The target is bacterial 3-dehydroquinate dehydratase, an enzyme of the shikimate pathway. The site is a largely hydrophobic surface of helices and neighboring strands, with charged residues at its edges.

Target sequence: MTNADTAGSAGTTGTQDGRRLRFALLNGLNMTNLGRRDQNIYGSIASLQALEDLVAEVGDAVGVDVTAFHSNHEGDLVDFLEANPHMDGYVINPGGLWAFGDPTRIALEETGRPFVEVHFANIFATGHLSTFTQSCDATVMGLRHHGYIGAVVALAASVRAPASN

Starting design, an 83-residue minibinder: SELEARVKYDKKTRIAVVEFPSEEDEGDPKLQFVAYAAQAALSFGPSDDLIKELKALADHFGLTIEVKREGDTTTLIIRKEDD

Predicted starting complex, target first:
Amino acid sequence: MTNADTAGSAGTTGTQDGRRLRFALLNGLNMTNLGRRDQNIYGSIASLQALEDLVAEVGDAVGVDVTAFHSNHEGDLVDFLEANPHMDGYVINPGGLWAFGDPTRIALEETGRPFVEVHFANIFATGHLSTFTQSCDATVMGLRHHGYIGAVVALAASVRAPASN
Amino acid sequence: SELEARVKYDKKTRIAVVEFPSEEDEGDPKLQFVAYAAQAALSFGPSDDLIKELKALADHFGLTIEVKREGDTTTLIIRKEDD
Repeated sequence: MTNADTAGSAGTTGTQDGRRLRFALLNGLNMTNLGRRDQNIYGSIASLQALEDLVAEVGDAVGVDVTAFHSNHEGDLVDFLEANPHMDGYVINPGGLWAFGDPTRIALEETGRPFVEVHFANIFATGHLSTFTQSCDATVMGLRHHGYIGAVVALAASVRAPASN
Repeated sequence: SELEARVKYDKKTRIAVVEFPSEEDEGDPKLQFVAYAAQAALSFGPSDDLIKELKALADHFGLTIEVKREGDTTTLIIRKEDD
């Protein structure tokens, strides 16, 4: 498994603290209306663009360059992943793909890089079981937009950690 | 004159909780933001590597983090100069 082998492989790039990492932030279907959604569930973030800008600022604060991408077309997400093979990790909110986004989920697996799944709401409370959870390194849900921030910080820590953590 | 938030992680429940001592503390946008970011990040466990990244985030916003560990509880005390 990666831990036994990773005095330099999966989950870490083998560098000291402070090396700049590259993450992609992906938002799937039905995320373009974020600021118009129920504020009790989604919080006060004004738009998808505001979310992406905030995540980029957080990334920069922890030495991470964040490339944001979203589409209501699943094929665009797959194409993005194939065009960007050099990322150190991914943060994804699948949006409407939660149940049927296997093409995107498999594309994430095929990157060979860790990813964190994020949802604004606790989707288990409404009976939703995301297919992405089976493939991701971690899932954060129910913390509104703060989940993205926590995901970026935690993924950076995980990727930078010595292999024998 | 120092504003403060506390984020308490309990190892048994694996839940992080944000506490603001006063309404003035809770009303500060940067303190509020970093406190909730820390809450979300601590759900992954309060490893030293994670706390290091959280300190970098706090520093970006002009804040500091003090860590206290007592039994099953890890507390991040996040502070901002009140000016």

Binder helix 2 lies along target His146 to Ala154 and reaches the strand residues Val116, Ala138 and Val140. Binder helix 3 covers target Val58, Val153 and Ala157, flanked by Glu57 and Arg160. All structures and binding outcomes here are computed predictions, not experimental measurements. Each variant is built on the template, the best design so far, and every substitution is in the binder.

## Variant 1: A40G, F44R

In helix 2, Ala40 rests against target His146, while Phe44 fills a pocket formed by target Val116, Ala138, Val140, Ala151 and Ala154. The variant ranks far worse than the starting design, and no reliable binding mode emerges. Burying arginine's charge in this nonpolar pocket is a likely cause, though glycine may also loosen the helix.

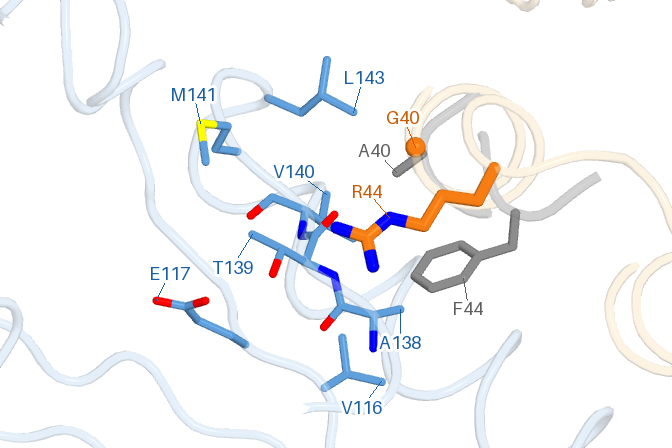
F44R and A40G are overlaid on the template's pose near target Val116, Ala138 and Val140, with old side chains gray, new ones orange and target residues blue. Here and below, any dashes link polar atoms that lie close in one sampled model; only those that persist from model to model count as bonds in the text.

## Variant 2: Q39M, A40T

Binder Gln39 grazes target Leu143, beside the contact between Ala40 and target His146. The pair is predicted to be strongly deleterious. Met39 stays peripheral, while Thr40 presses against target Leu143, His146, Gly147 and Gly150. These added contacts may reflect crowding of a branched side chain into a tight space.

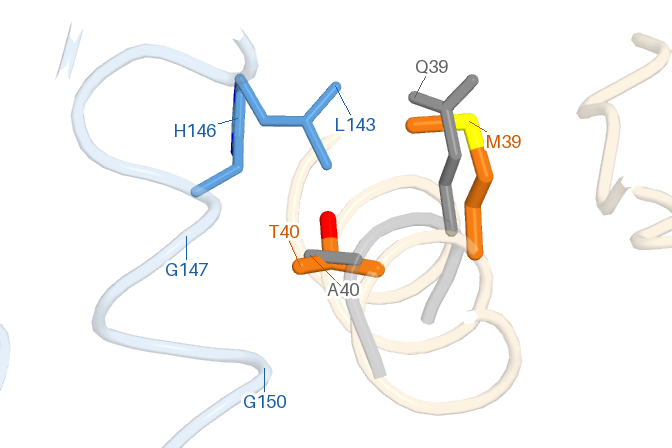
A40T and Q39M are shown with target Leu143, His146, Gly147 and Gly150.

## Variant 3: Q32S, S43L, L50I

Gln32 and Ser43 in helix 2 make no lasting target contact, and Leu50 in helix 3 lies on target Val153, Ala154 and Ala157. This variant ranks better and becomes the template. Ser32 remains free of the target, Leu43 brushes target Leu143, and Ile50 keeps the alanines but gives up Val153. Extra hydrophobic cover or a neater fit could be responsible, but no substitution is isolated.

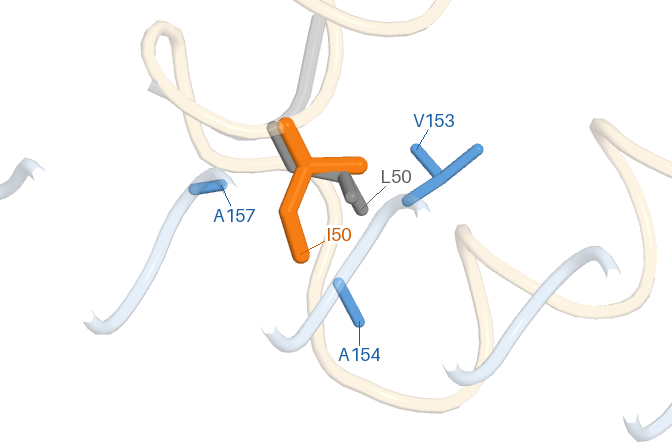
L50I is shown with target Val153, Ala154 and Ala157.

## Variant 4: A37G, I50V, L57I

Binder Ala37 touches target Ile149, Ile50 covers target Ala154 and Ala157, and Leu57 meets target Val58. The combination is expected to hurt badly, and the binder can no longer be placed with confidence. Shortening one helix 3 side chain and reshaping another may undo their hydrophobic fit, though the individual effects are unresolved.

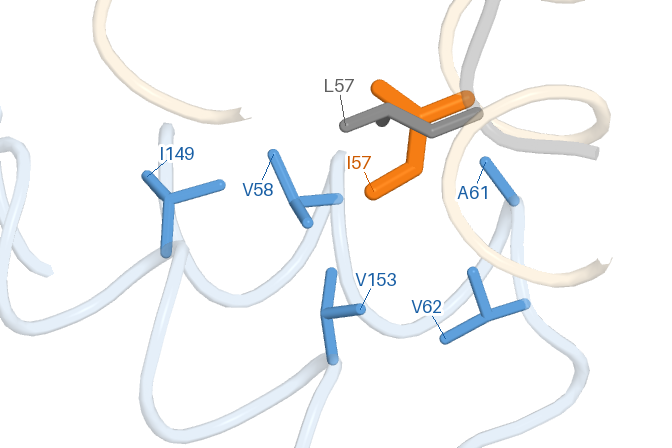
L57I is shown among target Val58, Ala61, Val62, Ile149 and Val153.

## Variant 5: F33L, A37G

In helix 2, Phe33 spans target Leu54, Val58 and Ile149, and Ala37 also leans on that isoleucine. The result is expected to be a stronger binder, and both substitutions enter the template. Leu33 keeps target Leu54 and Ile149, while Gly37 skims target Ile149 and Gly150. Smaller residues may let the helix settle more comfortably. Since A37G is acceptable here, the loss in variant 4 probably involves its partner substitutions or the retained Phe33.

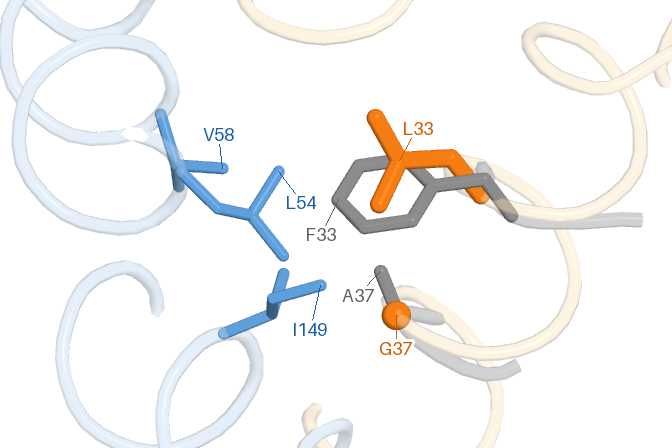
F33L and A37G are shown with target Leu54, Val58 and Ile149.

## Variant 6: Y36Q, A56T

Binder Tyr36 lies against target His146, and Ala56 just reaches target Ala61 and Val62. The pair is predicted to be neutral, so the template stands. Gln36 keeps the histidine contact and adds a hydrogen bond, Thr56 remains marginal, and binder His60 loses its packing against target Glu57. The new bond may only repay the cost of displacing water, or the gain and loss may cancel.

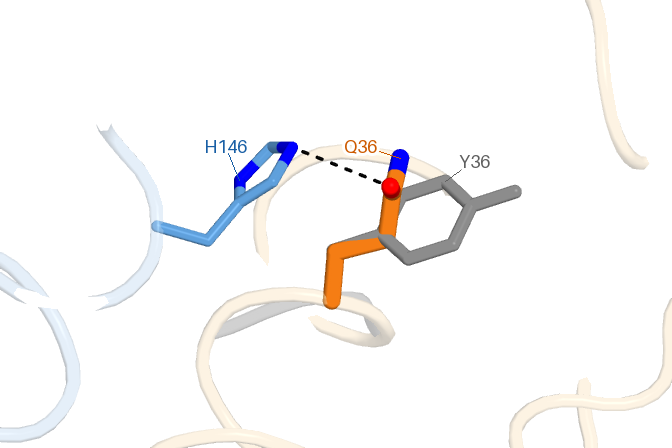
Y36Q is shown beside target His146.

## Variant 7: F44L, E53N

Binder Phe44 occupies the hydrophobic pocket, while Glu53 touches target Ala156 and Ala157 and forms a salt bridge with Arg160. A much weaker binder is expected, with no dependable docked arrangement. Leucine probably underfills the pocket, and neutral asparagine cannot form the salt bridge. Either could account for the loss.

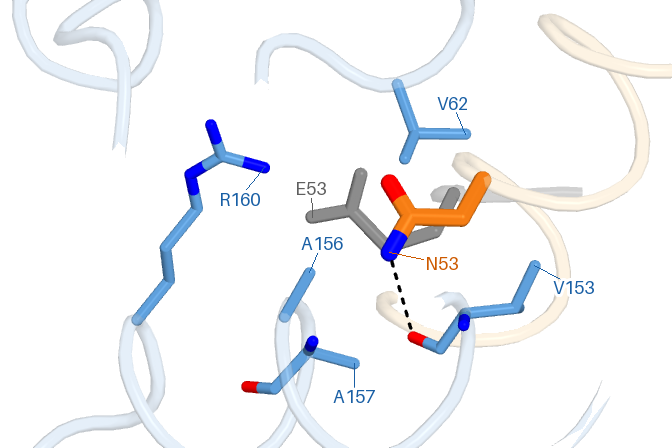
E53N is shown near target Ala156, Ala157 and Arg160.

## Variant 8: A41P, L43F, A56S

Binder Ala41 sits against target Val153, Leu43 grazes target Leu143, and Ala56 skims target Ala61 and Val62. The variant ranks far worse, and its position on the target is uncertain. Proline is the main suspect, because it lacks the backbone hydrogen that helix 2 needs for regular hydrogen bonding.

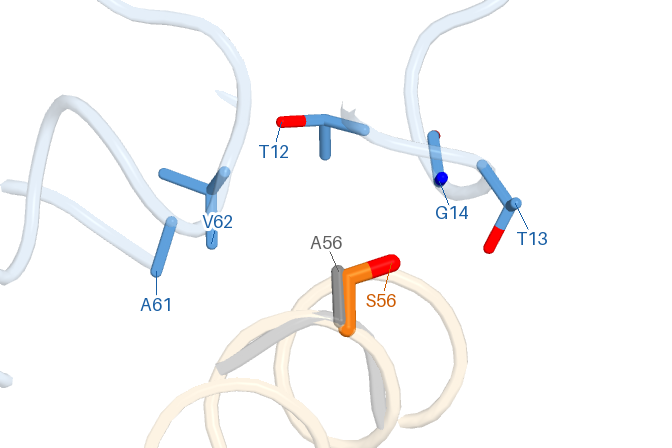
A56S is shown with target Ala61, Val62 and Thr12 to Gly14.

## Variant 9: I15G, Y36R, F61Y

Binder Ile15, in strand 2, has no stable target contact. Tyr36 meets target His146, and Phe61 in helix 3 lies against target Glu57. Together the substitutions are predicted to be beneficial, and all are carried forward. Tyr61 adds a hydrogen bond to Glu57, Arg36 keeps the histidine contact, and Gly15 stays off the interface. Binder Ala41 also gains contact with target Gly150. Pairing the tyrosine hydroxyl with the glutamate is a plausible source of the gain, but F61Y is not tested alone.

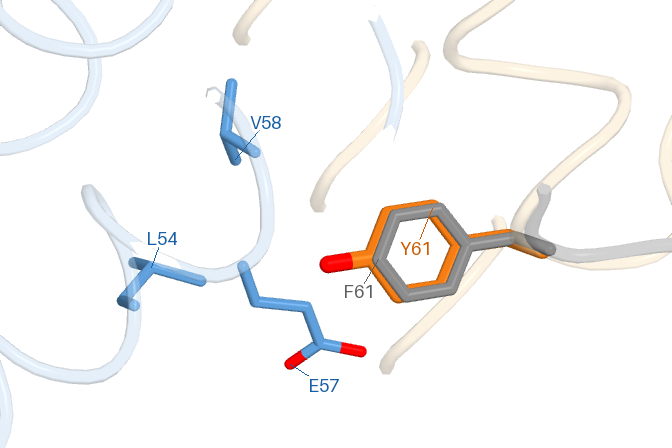
F61Y is shown with target Leu54, Glu57 and Val58.

## Variant 10: I50F, A56L, K68E

Binder Ile50 covers target Ala154 and Ala157, Ala56 brushes target Ala61 and Val62, and Lys68 in strand 3 makes no lasting contact. This set is expected to hurt considerably. Phe50 meets the same alanines, Leu56 settles against target Val62, and Glu68 remains unengaged. The contacts do not explain the drop, although the ring may be too bulky here.

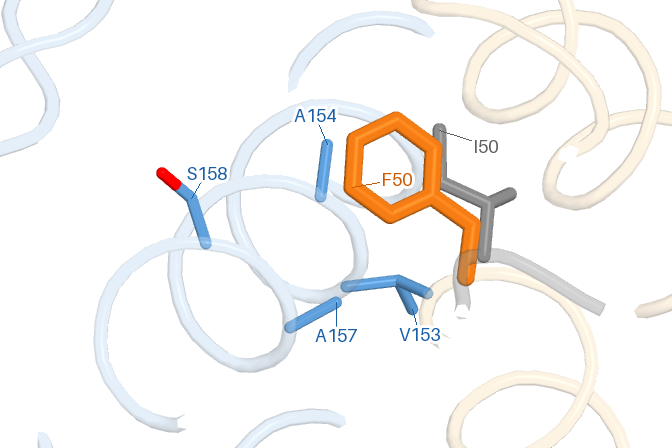
I50F is shown with target Val153, Ala154, Ala157 and Ser158.

## Variant 11: F44Y, E53A, A56D

Binder Phe44 fills the pocket, Glu53 pairs with target Arg160, and Ala56 lightly touches target Ala61 and Val62. The variant ranks worse than the template. Tyr44 retains only target Ala138 and Ala154, Ala53 trades the salt bridge for contact with target Val62, and Asp56 grazes target Ala61. Binder Asp49 gains target Ala157, while Ala41 loses target Gly150. The missing salt bridge and poorer seating in the pocket may both contribute.

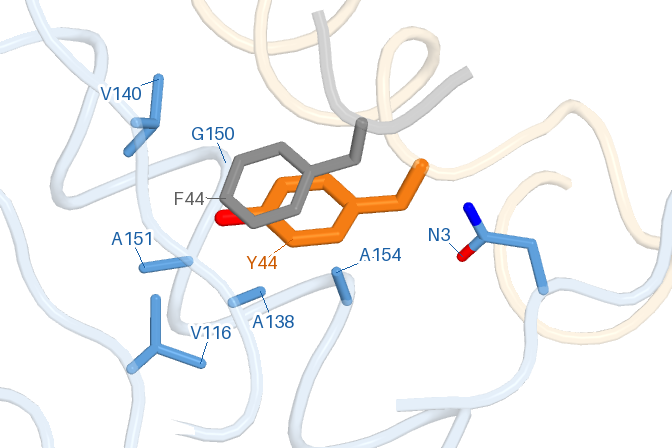
F44Y is shown with target Val116, Ala138, Val140, Ala151 and Ala154.

## Variant 12: A40L, D49I

In the template, Ala40 only skims target Leu143, His146, Gly147 and Gly150, and Asp49 grazes target Ala157 and Ala161. The prediction is strongly deleterious. Leu40 presses on target Val140, Leu143, His146 and Gly147, and Ile49 engages the alanines more fully. However, Phe44 loses target Val116 and Ala151, and Ala41 loses target Gly150. Bulk at position 40 probably wedges helix 2 away, consistent with variant 2.

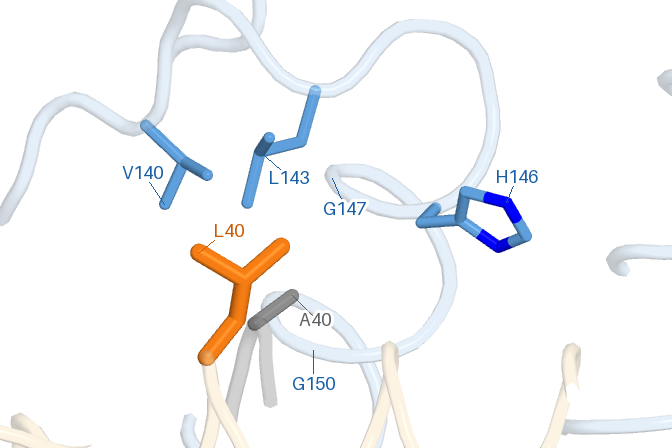
A40L is shown with target Val140, Leu143, His146, Gly147 and Gly150.

## Variant 13: L33M, F44Y, A56F

Binder Leu33 touches target Leu54 and Ile149, Phe44 sits in its pocket, and Ala56 borders target Ala61 and Val62. The variant ranks about level with the template and is not adopted. Met33 and Tyr44 preserve their predecessors' contacts, Phe56 reaches target Gln16, and Ala41 loses target Gly150. Tyrosine can apparently fit the pocket, which suggests that E53A or A56D contributes to the loss in variant 11.

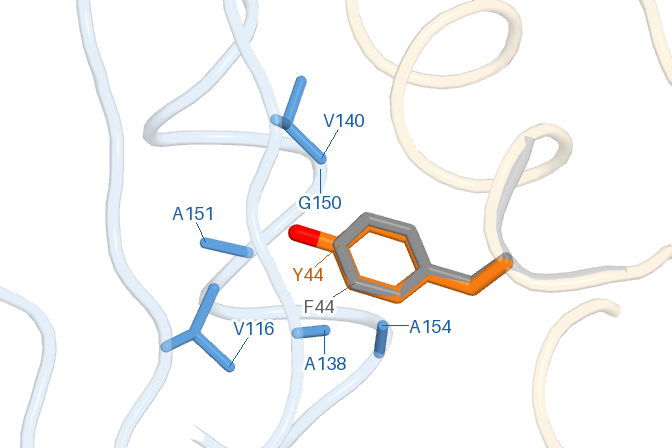
F44Y is shown amid target Val116, Ala138, Val140, Gly150, Ala151 and Ala154.

## Variant 14: A41Q, F44V, L57Y

Binder Ala41 nestles against target Gly150 and Val153, Phe44 fills the pocket, and Leu57 covers target Val58. This variant is expected to be a far weaker binder, and it yields no trustworthy pose. Valine is probably too short for the pocket, while glutamine and tyrosine may crowd closely fitted nonpolar surfaces.

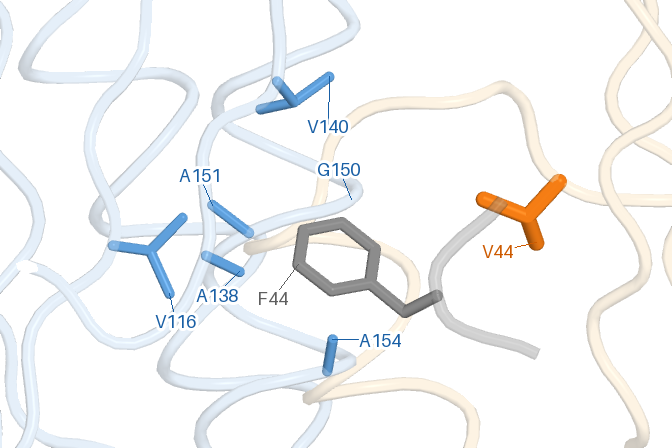
F44V is shown with target Val116, Ala138, Val140, Ala151 and Ala154.

## Variant 15: R36E, A41P, A56M

Binder Arg36 rests on target His146, Ala41 meets target Gly150 and Val153, and Ala56 brushes target Ala61 and Val62. The set ranks far worse, leaving the binder's placement unresolved. A41P is shared with variant 8, again suggesting a disrupted helix, though the charge reversal at position 36 may add to the damage.

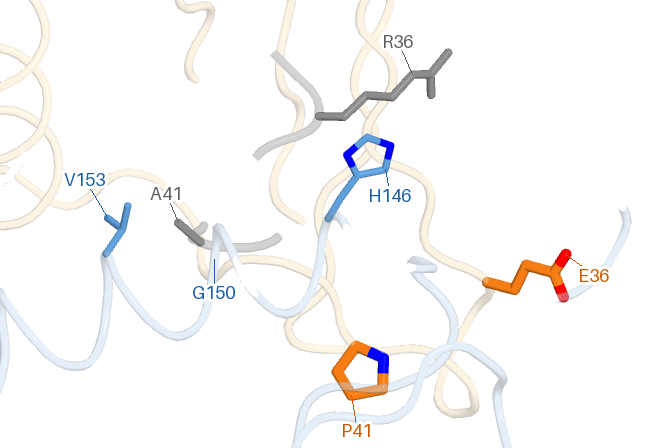
A41P and R36E are overlaid on the template's pose beside target His146, Gly150 and Val153.

## The final design and what the target favors

Variant 9 is the best design overall. It ranks far better than the start and has a confidently predicted interface, carrying I15G, Q32S, F33L, Y36R, A37G, S43L, L50I and F61Y.

Final sequence: SELEARVKYDKKTRGAVVEFPSEEDEGDPKLSLVARGAQAALLFGPSDDIIKELKALADHYGLTIEVKREGDTTTLIIRKEDD

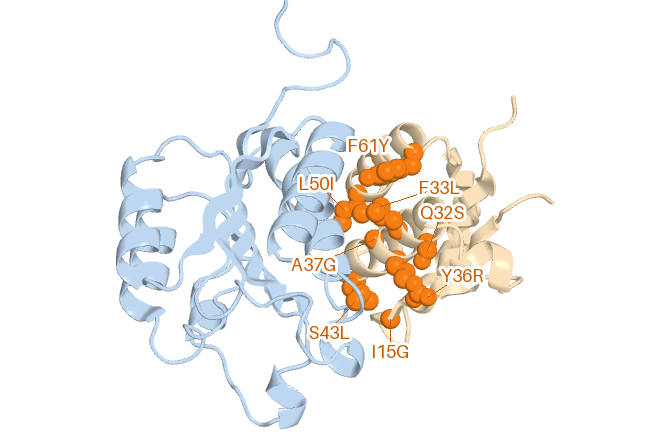
The final complex shows the target in pale blue and the binder in pale orange, with side chains that differ from the start as orange spheres.

The predictions favor two closely seated helices, though preferences at single positions are inferred from combined substitutions. On helix 2, they favor an aromatic ring at position 44 for the pocket around target Val116 and Val140: phenylalanine, with tyrosine apparently tolerated. Small residues suit binder positions 37, 40 and 41, facing the target helix around Gly150. Leucine or methionine suits position 33, and position 36 accepts several long side chains against target His146.

On helix 3, the favored pattern is aliphatic in the middle and polar at the edges. Binder Ile50, Leu54 and Leu57 cover target Ala154, Ala157, Val153 and Val58. Glu53 forms a salt bridge with target Arg160, and His60 and Tyr61 hydrogen-bond to target Glu57.

The predictions argue against charged or smaller aliphatic residues at binder position 44, added bulk at 40 or 41, proline in helix 2, removal of the salt bridge, and possibly a ring at 50. Extra contacts from a larger side chain are no sign of improvement on this surface.